User: The target is a BON domain-containing protein from the Terrabacteria group: MSDQHVLPEEQGQPDLYEIRIKGHLNDRWTPWFEGLTIILEDDGNTLLTGPVVDQAALHGLLKKVRDLGVPLISLIRVTPSTTKETTNHETP

The starting antibody Fv, with heavy (HC) and light (LC) chains each numbered sequentially, is: VH: QVQLVQSGAEVKKPGSSVKVSCKASGGTFRNLAISWVRQAPGQGLEWMGGIYIKYGYINYAQKFQGRVTITADESTSTAYMELSSLRSEDTAVYYCAREYQKEINGVLRSQVAFDIWGQGTTVTVSS VL: QSALTQPASVSASPGQSITISCTGTSSDDSGRRPVSWYQQHPGKAPKLLIFDKKPASSGVSHRFSGSKSGNTASLTISGLQAEDEADYYCASLGRGYIYVFGTGTKVTVL

Computed backbone of the complex, before any changes:
């Protein structure tokens, strides 16, 4: 295992997701979404955004949203604007 | 508490590259999100890109995609920004800045702000 | 990726109040996201003043306040003082985790 943690440019990095849910998330639920940035939006919704390592992790996050009992407004996979790996990502 | 200290001024020729360092102290480097912002003389602030160190996520502004490389070295608590194929319009002060993240119940939550800035690194591109 | 639009300059006499606007487009989610405001004196790094409409720290004068309506955020400086002469920038997180700064406003104290 290497002791040096130089992070390479975008090669092999996880996909970014935006998960928007209805309402402002109460702080007690913040630990459920460790690894994501939680943004309380001015329209009264919550944006959960950040890298998600694989599809199993994504579904785990969606299960947590379901368990909160709040409406899921949108789920967006963010594709980098210019990449060498365009064939590996879903695009809107 | 966190401090960001950048490498010194550089004078470069067109077509070359520059690599600016940003050393963090007074915190847990792995938990930082570091952005790079530049300012040409008499011009405004321009976000270039950033890195979420813990997650290995790197993102670039489209204008700089293909010319900028952002990296981080956890062993030295240092982030880097390298800009290649330099031209005269790349003459600017280059800042690193930390995205403010508040710890809530053991988890970092973004405040969508840059609360700590490096001192800036002047890069001059001249022929 | 568009910058957020700010007036190029604003001036007023000491003691007056000024307001600086920061407008995004409706298509980039900037109206939904918190806005931060920065002050920059010549030759110095930017300093965070306001995030999400509130002073960033107890060290920020209460003369600075933020507000937002639709896609437009505003910074108000009340009781203008000579040291407020500086450049002011807004910023927001855009779609795709891309930060966008405003075009900048030079405040002149007459």
């Amino acid at each position: 295992m290497s002791d040096q943690h130089v992070l390479p440019e975008e090669q092999g990095q996880p996909d970014l997701y935006e998960i928007r849910i209805k309402g402002h998330l109460n702080d007690r639920w913040t630990p459920w979404f460790e690894g994501l940035t939680i943004i309380l939006e001015d329209d009264g919704n919550t944006l959960l955004t950040g890298p998600v390592v694989d599809q199993a992790a994504l579904h785990g996050l969606l299960k947590k949203v379901r368990d909160l009992g709040v409406p899921l407004i949108s789920l967006i996979r963010v594709t980098p604007s210019t990449t060498k790996e365009t064939t590996n990502h879903e695009t809107p | 508490q966190v401090q960001l200290v950048q490498s010194g001024a550089e004078v470069k020729k067109p077509g070359s590259s520059v690599k600016v360092s940003c050393k963090a102290s007074g915190g847990t480097f792995r938990n930082l999100a570091i952005s790079w912002v530049r300012q040409a003389p008499g011009q405004g602030l321009e976000w270039m890109g950033g890195i979420y160190i813990k997650y290995g996520y790197i993102n670039y502004a489209q204008k700089f995609q293909g010319r900028v490389t952002i990296t981080a070295d956890e062993s030295t608590s240092t982030a880097y920004m390298e800009l290649s194929s330099l031209r005269s319009e790349d003459t600017a002060v280059y800042y690193c800045a930390r995205e403010y993240q508040k710890e809530i119940n053991g988890v970092l939550r973004s405040q969508v702000a840059f609360d700590i800035w490096g001192q800036g690194t002047t890069v001059t591109v001249s022929s | 990726q568009s910058a957020l639009t700010q007036p190029a300059s604003v001036s007023a006499s000491p003691g007056q109040s000024i307001t600086i606007s920061c407008t995004g487009t409706s298509s980039d989610d900037s109206g939904r996201r918190p806005v931060s405001w920065y002050q920059q004196h010549p030759g110095k790094a930017p300093k965070l003043l306001i995030f999400d409409k509130k002073p960033a720290s107890s060290g920020v004068s209460h003369r600075f306040s933020g507000s937002k309506s639709g896609n437009t955020a505003s910074l108000t400086i009340s009781g203008l003082q000579a040291e407020d002469e500086a450049d002011y920038y807004c910023a927001s997180l855009g779609r795709g985790y891309i930060y966008v700064f405003g075009t900048g406003t030079k405040v002149t104290v007459l």

Expert: All structures and binding outcomes here are computed predictions, not measurements.

User: Does HC isoleucine 53 to valine strengthen, weaken or preserve binding?

Expert: It preserves it, by this prediction. Neither side chain keeps steady contact with the target, so the lost methyl group probably has little to do. The starting design remains the baseline.

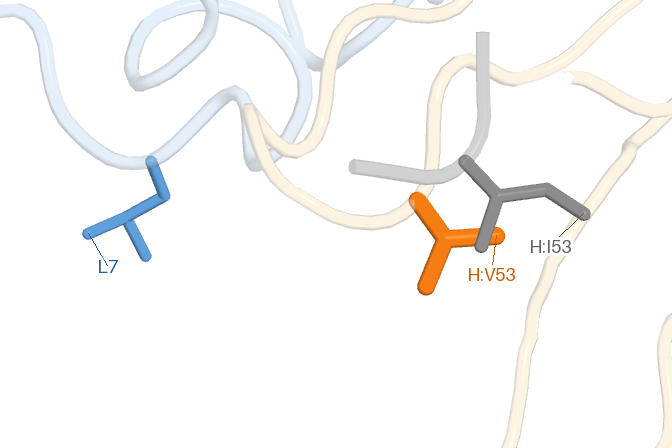
HC isoleucine 53 to valine near target Leu7, with the old side chain gray, the new one orange and target residues blue. Dashes in these pictures mark polar contacts in a single prediction; some don't hold up in repeat predictions, and the text doesn't count them.

User: Is HC isoleucine 58 to proline, with LC arginine 95 to methionine, likely to hurt the interaction?

Expert: Yes, it is predicted to hurt, so neither edit stays. The HC Ile58 backbone hydrogen-bonds to target Gln13, whereas proline, which has no backbone NH, only grazes it. LC Met95 brushes target Glu18, as arginine does, plus Ile76, and the binder shifts position. The lost bond is a plausible cause, but the edits aren't separated.

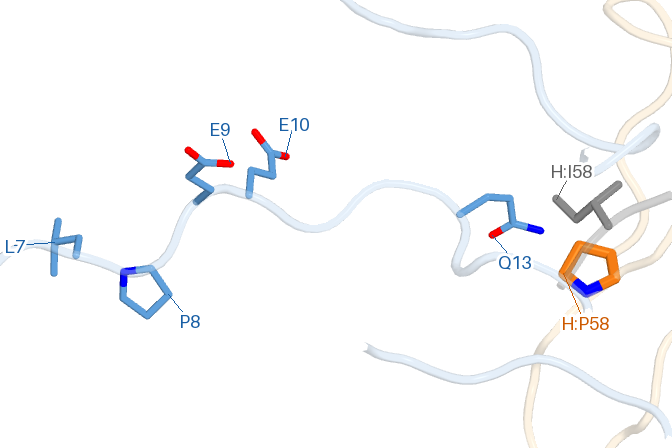
HC isoleucine 58 to proline, with target Leu7, Glu10 and Gln13.

User: Can HC serine 110 to arginine out-bind the baseline?

Expert: No, it ties in the prediction and is dropped. Both residues only skim target Thr37, so the longer, charged side chain finds no new partner. Nearby, HC Val112 loses its packing against target Ile39.

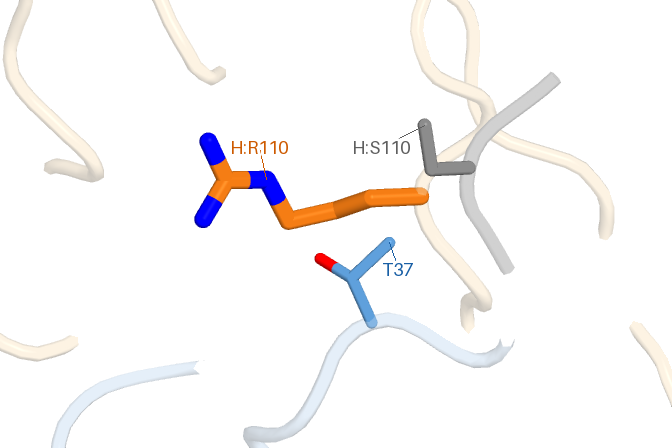
HC serine 110 to arginine beside target Thr37.

User: True or false: HC serine 110 to asparagine, with LC arginine 95 to serine, would favor binding.

Expert: True, as modelled, and this candidate becomes the baseline. HC Asn110 still just grazes target Thr37, and LC Ser95 target Glu18. Elsewhere, HC Tyr52 gains packing against target Pro51, while HC Tyr55 loses its hydrogen bond to the target's Gly35 backbone. Target Glu18 loses both an unfavorable neighbor, LC Asp29, and a salt bridge to LC Arg33. These mixed changes don't clearly explain the gain, and neither edit can take sole credit.

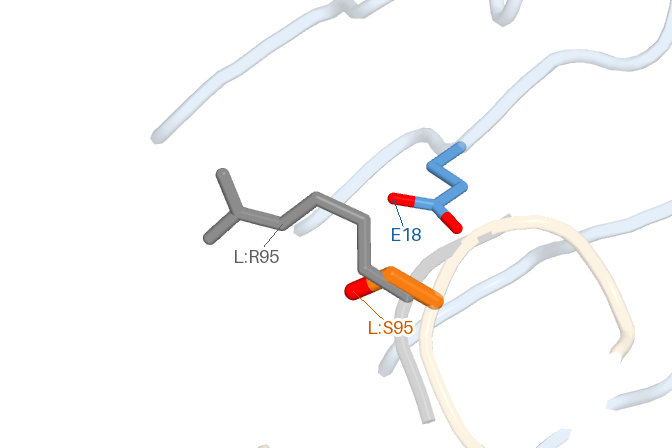
LC arginine 95 to serine beside target Glu18.

User: What is your estimate for HC glutamate 103 to aspartate?

Expert: Predicted binding is preserved, and the baseline stands. The edit shortens the side chain while keeping its charge, and neither version steadily touches the target.

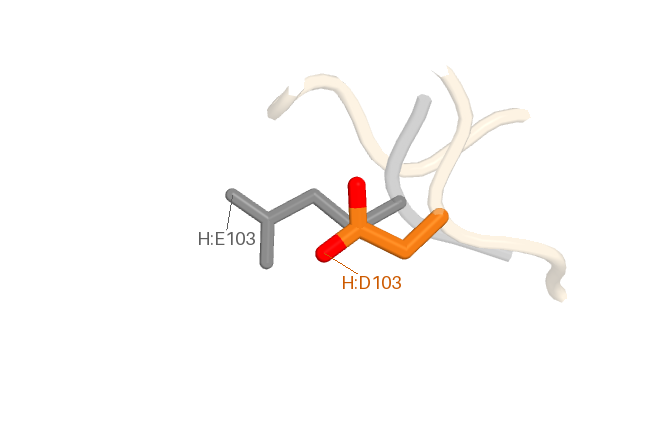
HC glutamate 103 to aspartate, with no target residue close enough to draw.

User: Would HC tyrosine 52 to histidine, with HC tyrosine 57 to isoleucine, hurt the interaction?

Expert: Yes, the predicted loss is large, and both are discarded. HC His52 keeps the packing against target Pro51. HC Ile57 retains target Leu16 and Pro51 but trades Gln13 for Pro14 and Asp15. The HC Ile58 backbone bond to target Gln13 also goes, as does HC Ile104's contact with target Thr30. The HC Tyr57 ring may help hold Gln13 in place, though the histidine could share the blame.

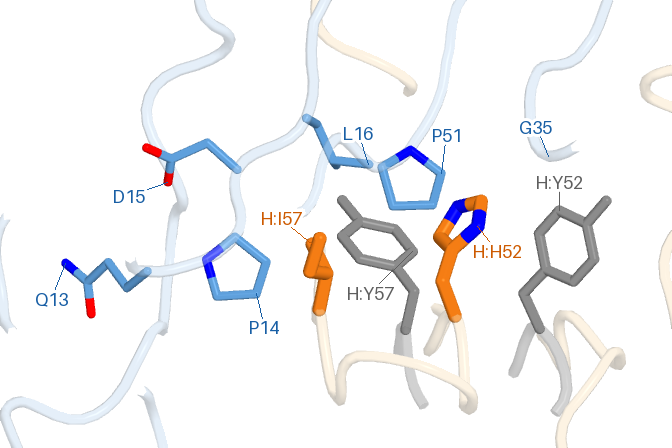
HC tyrosine 57 to isoleucine and tyrosine 52 to histidine, with target Gln13, Pro14, Leu16 and Pro51.

User: Can HC tyrosine 55 to serine, with HC arginine 109 to leucine, out-bind the baseline?

Expert: No, it is predicted to fall short. The small HC Ser55 keeps target Pro51 but no longer covers Gly35. HC Leu109 packs against target Thr30 and Ile38, without arginine's salt bridge to Asp27 or hydrogen bond to the Ile38 backbone. The binder also shifts: target Glu18 gains a salt bridge to LC Arg33 but loses its bond to the LC Gly96 backbone. Either edit could be responsible, and neither stays.

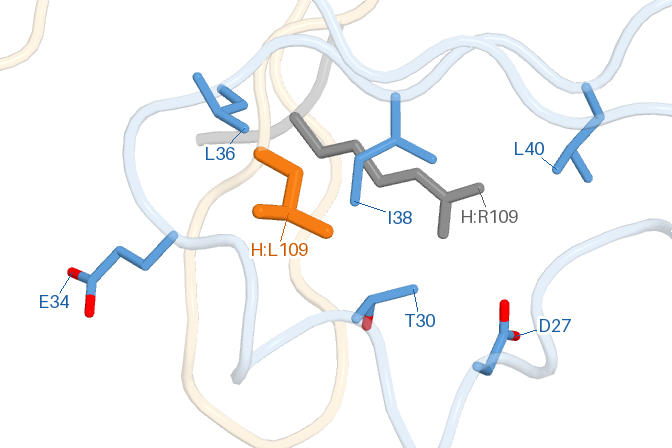
HC arginine 109 to leucine, with target Asp27, Thr30 and Ile38.

User: True or false: HC arginine 109 to leucine, with LC tyrosine 97 to asparagine, would favor binding.

Expert: False; it is expected to disfavor binding, so the baseline holds. HC Leu109 again lacks arginine's polar bonds and here touches only target Thr30. LC Tyr97 lies across target Leu16, Thr37, Thr49 and Gly50 and hydrogen-bonds to Thr37, whereas asparagine packs only against Leu16 and bonds to Thr49. Reduced coverage at either site may explain the loss.

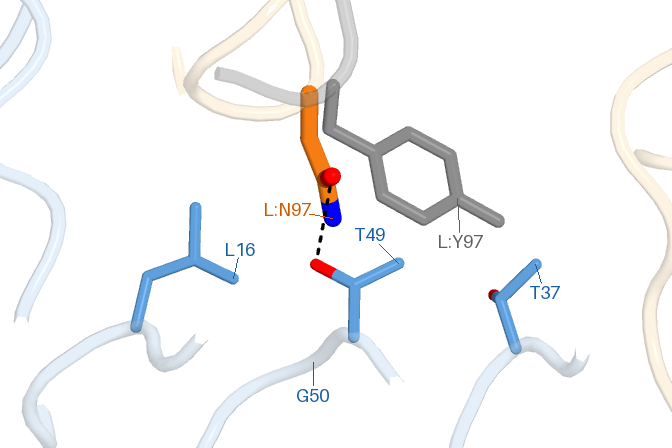
LC tyrosine 97 to asparagine, with target Leu16, Thr37, Thr49 and Gly50.

User: Does LC proline 34 to tryptophan strengthen, weaken or preserve binding?

Expert: It weakens predicted binding and is dropped. Both residues rest against target Ile39, but the binder moves, perhaps to accommodate the bulky indole. A new hydrogen bond from HC Arg109 to target Thr30 apparently doesn't compensate.

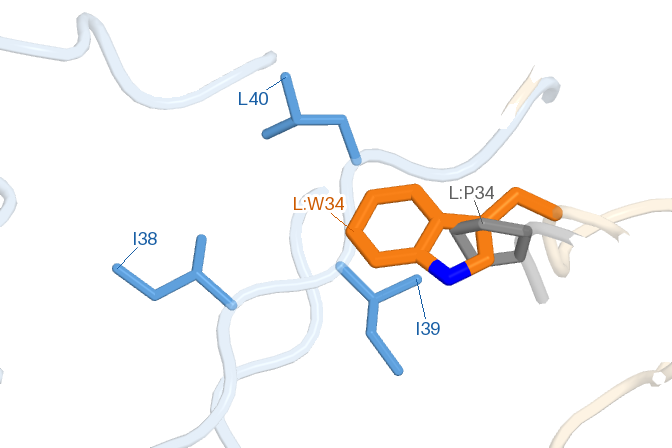
LC proline 34 to tryptophan, with target Ile38, Ile39 and Leu40.

User: Is LC tyrosine 97 to phenylalanine likely to hurt?

Expert: Yes, it hurts in the prediction, so tyrosine stays. Phenylalanine still covers target Leu16, Thr49 and Gly50, but loses both the packing and the hydrogen bond with Thr37. Only the hydroxyl is removed, which suggests that this link matters, even with HC Tyr55 regaining its bond to target Gly35.

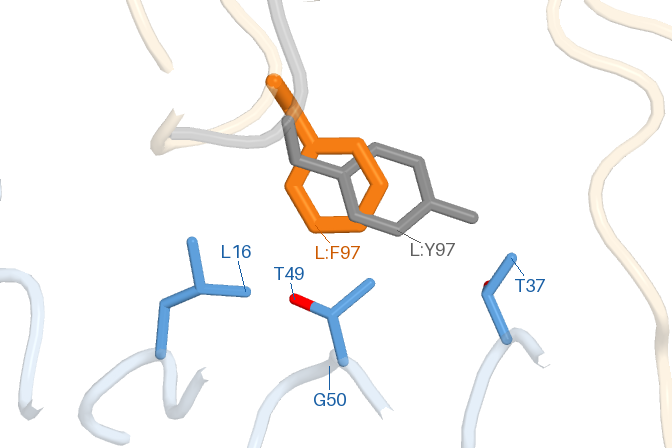
LC tyrosine 97 to phenylalanine, with target Leu16, Thr37, Thr49 and Gly50.

User: Can HC arginine 109 to isoleucine out-bind the baseline?

Expert: No, the computed result is a tie, and arginine stays. Isoleucine keeps the packing against target Thr30 and Ile38 while giving up the Asp27 salt bridge and the Ile38 backbone bond. Those polar contacts therefore look dispensable. That casts suspicion on the edits paired with HC Leu109 earlier, although leucine may fit differently.

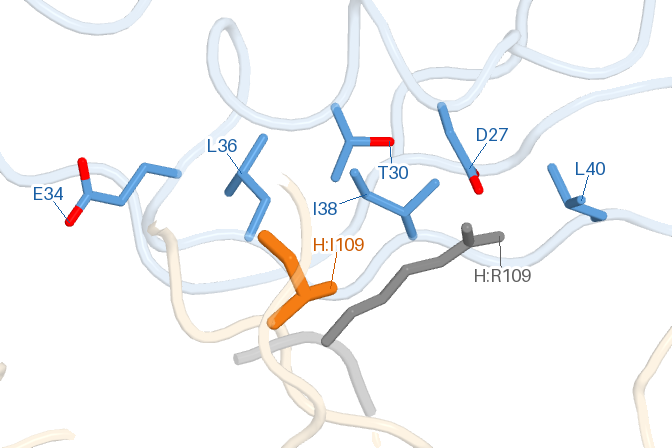
HC arginine 109 to isoleucine, with target Asp27, Thr30 and Ile38.

User: True or false: LC proline 34 to serine would favor binding.

Expert: False; predicted binding is far weaker, and the edit is discarded. Serine loses proline's contact with target Ile39, and LC Tyr97 stops packing against target Thr37. Since tryptophan also loses, this site seems to suit a compact nonpolar residue, and proline's rigidity may steady the loop.

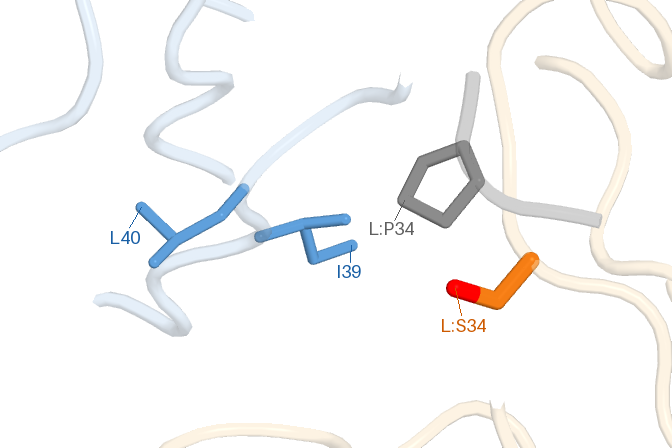
LC proline 34 to serine, with target Ile39 and Leu40.

User: What is your estimate for HC valine 112 to proline?

Expert: It strengthens binding, by this prediction, and joins the baseline. Valine packs against target Ile39, while proline reaches Thr37 too and may stiffen CDR-H3. HC Tyr55 also picks up target Val53. The gain comes despite HC Asn105 leaving target Pro31 and HC Arg109 losing its salt bridge to target Asp27.

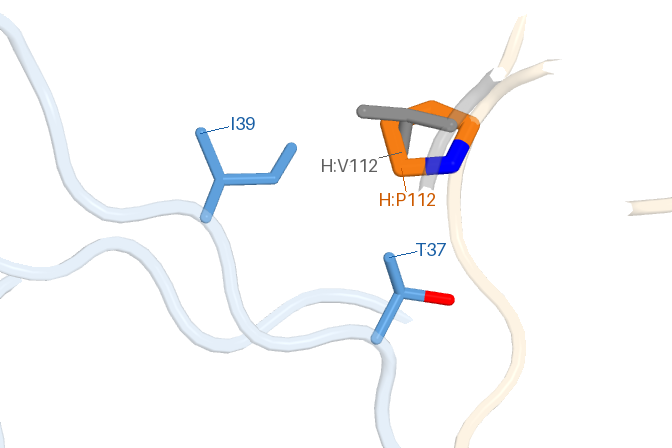
HC valine 112 to proline, with target Thr37 and Ile39.

User: Is HC tyrosine 52 to methionine likely to hurt?

Expert: No, it is predicted to help, and this candidate becomes the baseline. Going in, HC Tyr52 packs against target Pro51 and hydrogen-bonds to the Gly35 backbone. Methionine keeps only the packing. Its flexible side chain may fit more easily, but the contacts alone don't explain the gain.

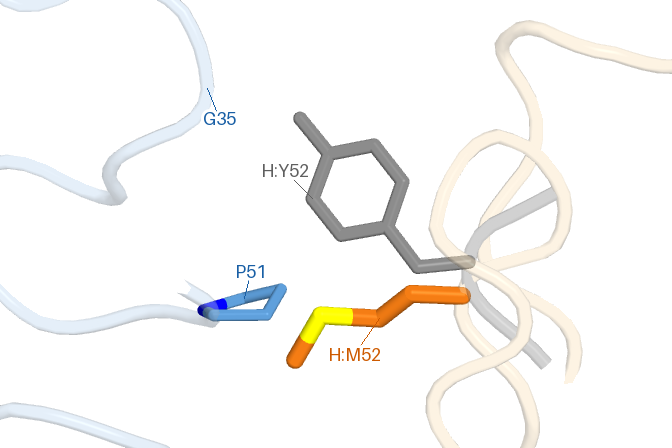
HC tyrosine 52 to methionine, with target Gly35 and Pro51.

User: Can HC tyrosine 55 to tryptophan, with LC tyrosine 97 to arginine, out-bind the baseline?

Expert: No, it falls short as modelled, and neither edit stays. HC Trp55 keeps target Gly35, Pro51 and Val53 and adds a bond to the Gly35 backbone. LC Arg97 still touches target Leu16 and bonds to Thr37, but loses the ring's packing against Thr37 and Thr49. The binder shifts, and HC Arg109 trades bonds to the target's Phe33 and Leu36 backbone for the Asp27 salt bridge. Losing the LC Tyr97 ring is a plausible cause, though this pair doesn't isolate it.

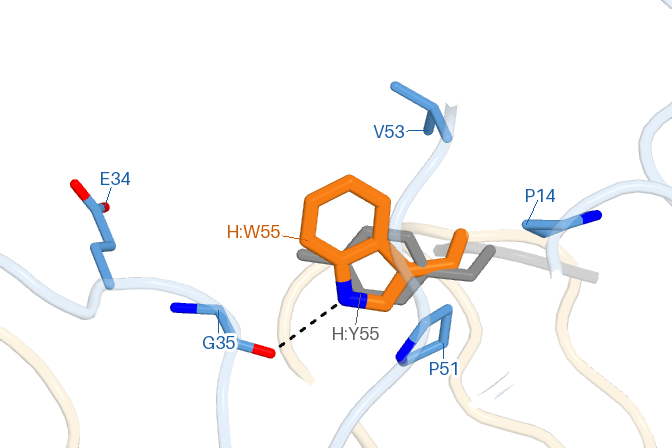
HC tyrosine 55 to tryptophan, with target Gly35, Pro51 and Val53.

User: Which candidate is best overall?

Expert: The one carrying HC Met52, HC Asn110, HC Pro112 and LC Ser95. It is predicted to bind far better than the start, with a confidently modelled interface: VH: QVQLVQSGAEVKKPGSSVKVSCKASGGTFRNLAISWVRQAPGQGLEWMGGIMIKYGYINYAQKFQGRVTITADESTSTAYMELSSLRSEDTAVYYCAREYQKEINGVLRNQPAFDIWGQGTTVTVSS VL: QSALTQPASVSASPGQSITISCTGTSSDDSGRRPVSWYQQHPGKAPKLLIFDKKPASSGVSHRFSGSKSGNTASLTISGLQAEDEADYYCASLGSGYIYVFGTGTKVTVL

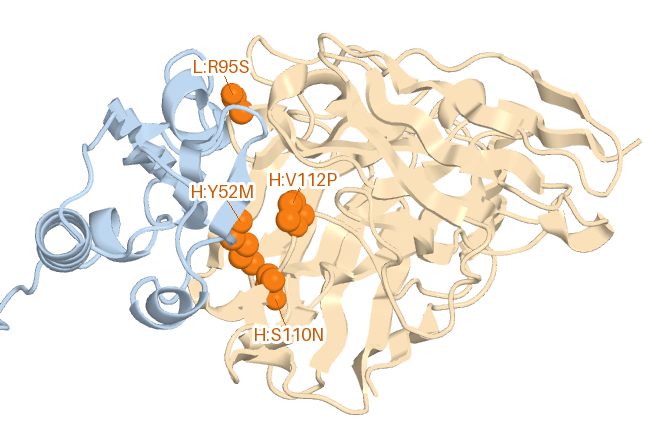
The final complex, with the target pale blue, the binder pale orange and the changed side chains as orange spheres.

User: What does this target want from a binder?

Expert: The predictions favor compact nonpolar residues against target Ile39, supplied by LC Pro34 and HC Pro112. They favor both the ring and the hydroxyl of LC Tyr97 over target Leu16, Thr37 and Thr49. Around target Pro51, they prefer HC Met52 alongside HC Tyr55 and Tyr57, with the HC Ile58 backbone bonding to target Gln13, though the evidence for those last three comes from paired edits.

HC position 109 accepts arginine or isoleucine, so its charge appears optional. LC Arg32, Arg33, Lys53 and Lys68 meet the target's acidic Glu41 to Asp43 stretch, but no candidate tests them.

The predictions argue against bulky or small polar replacements for LC Pro34 and against replacing LC Tyr97. Less certainly, they disfavor proline at HC position 58 and removing the rings at HC positions 55 and 57.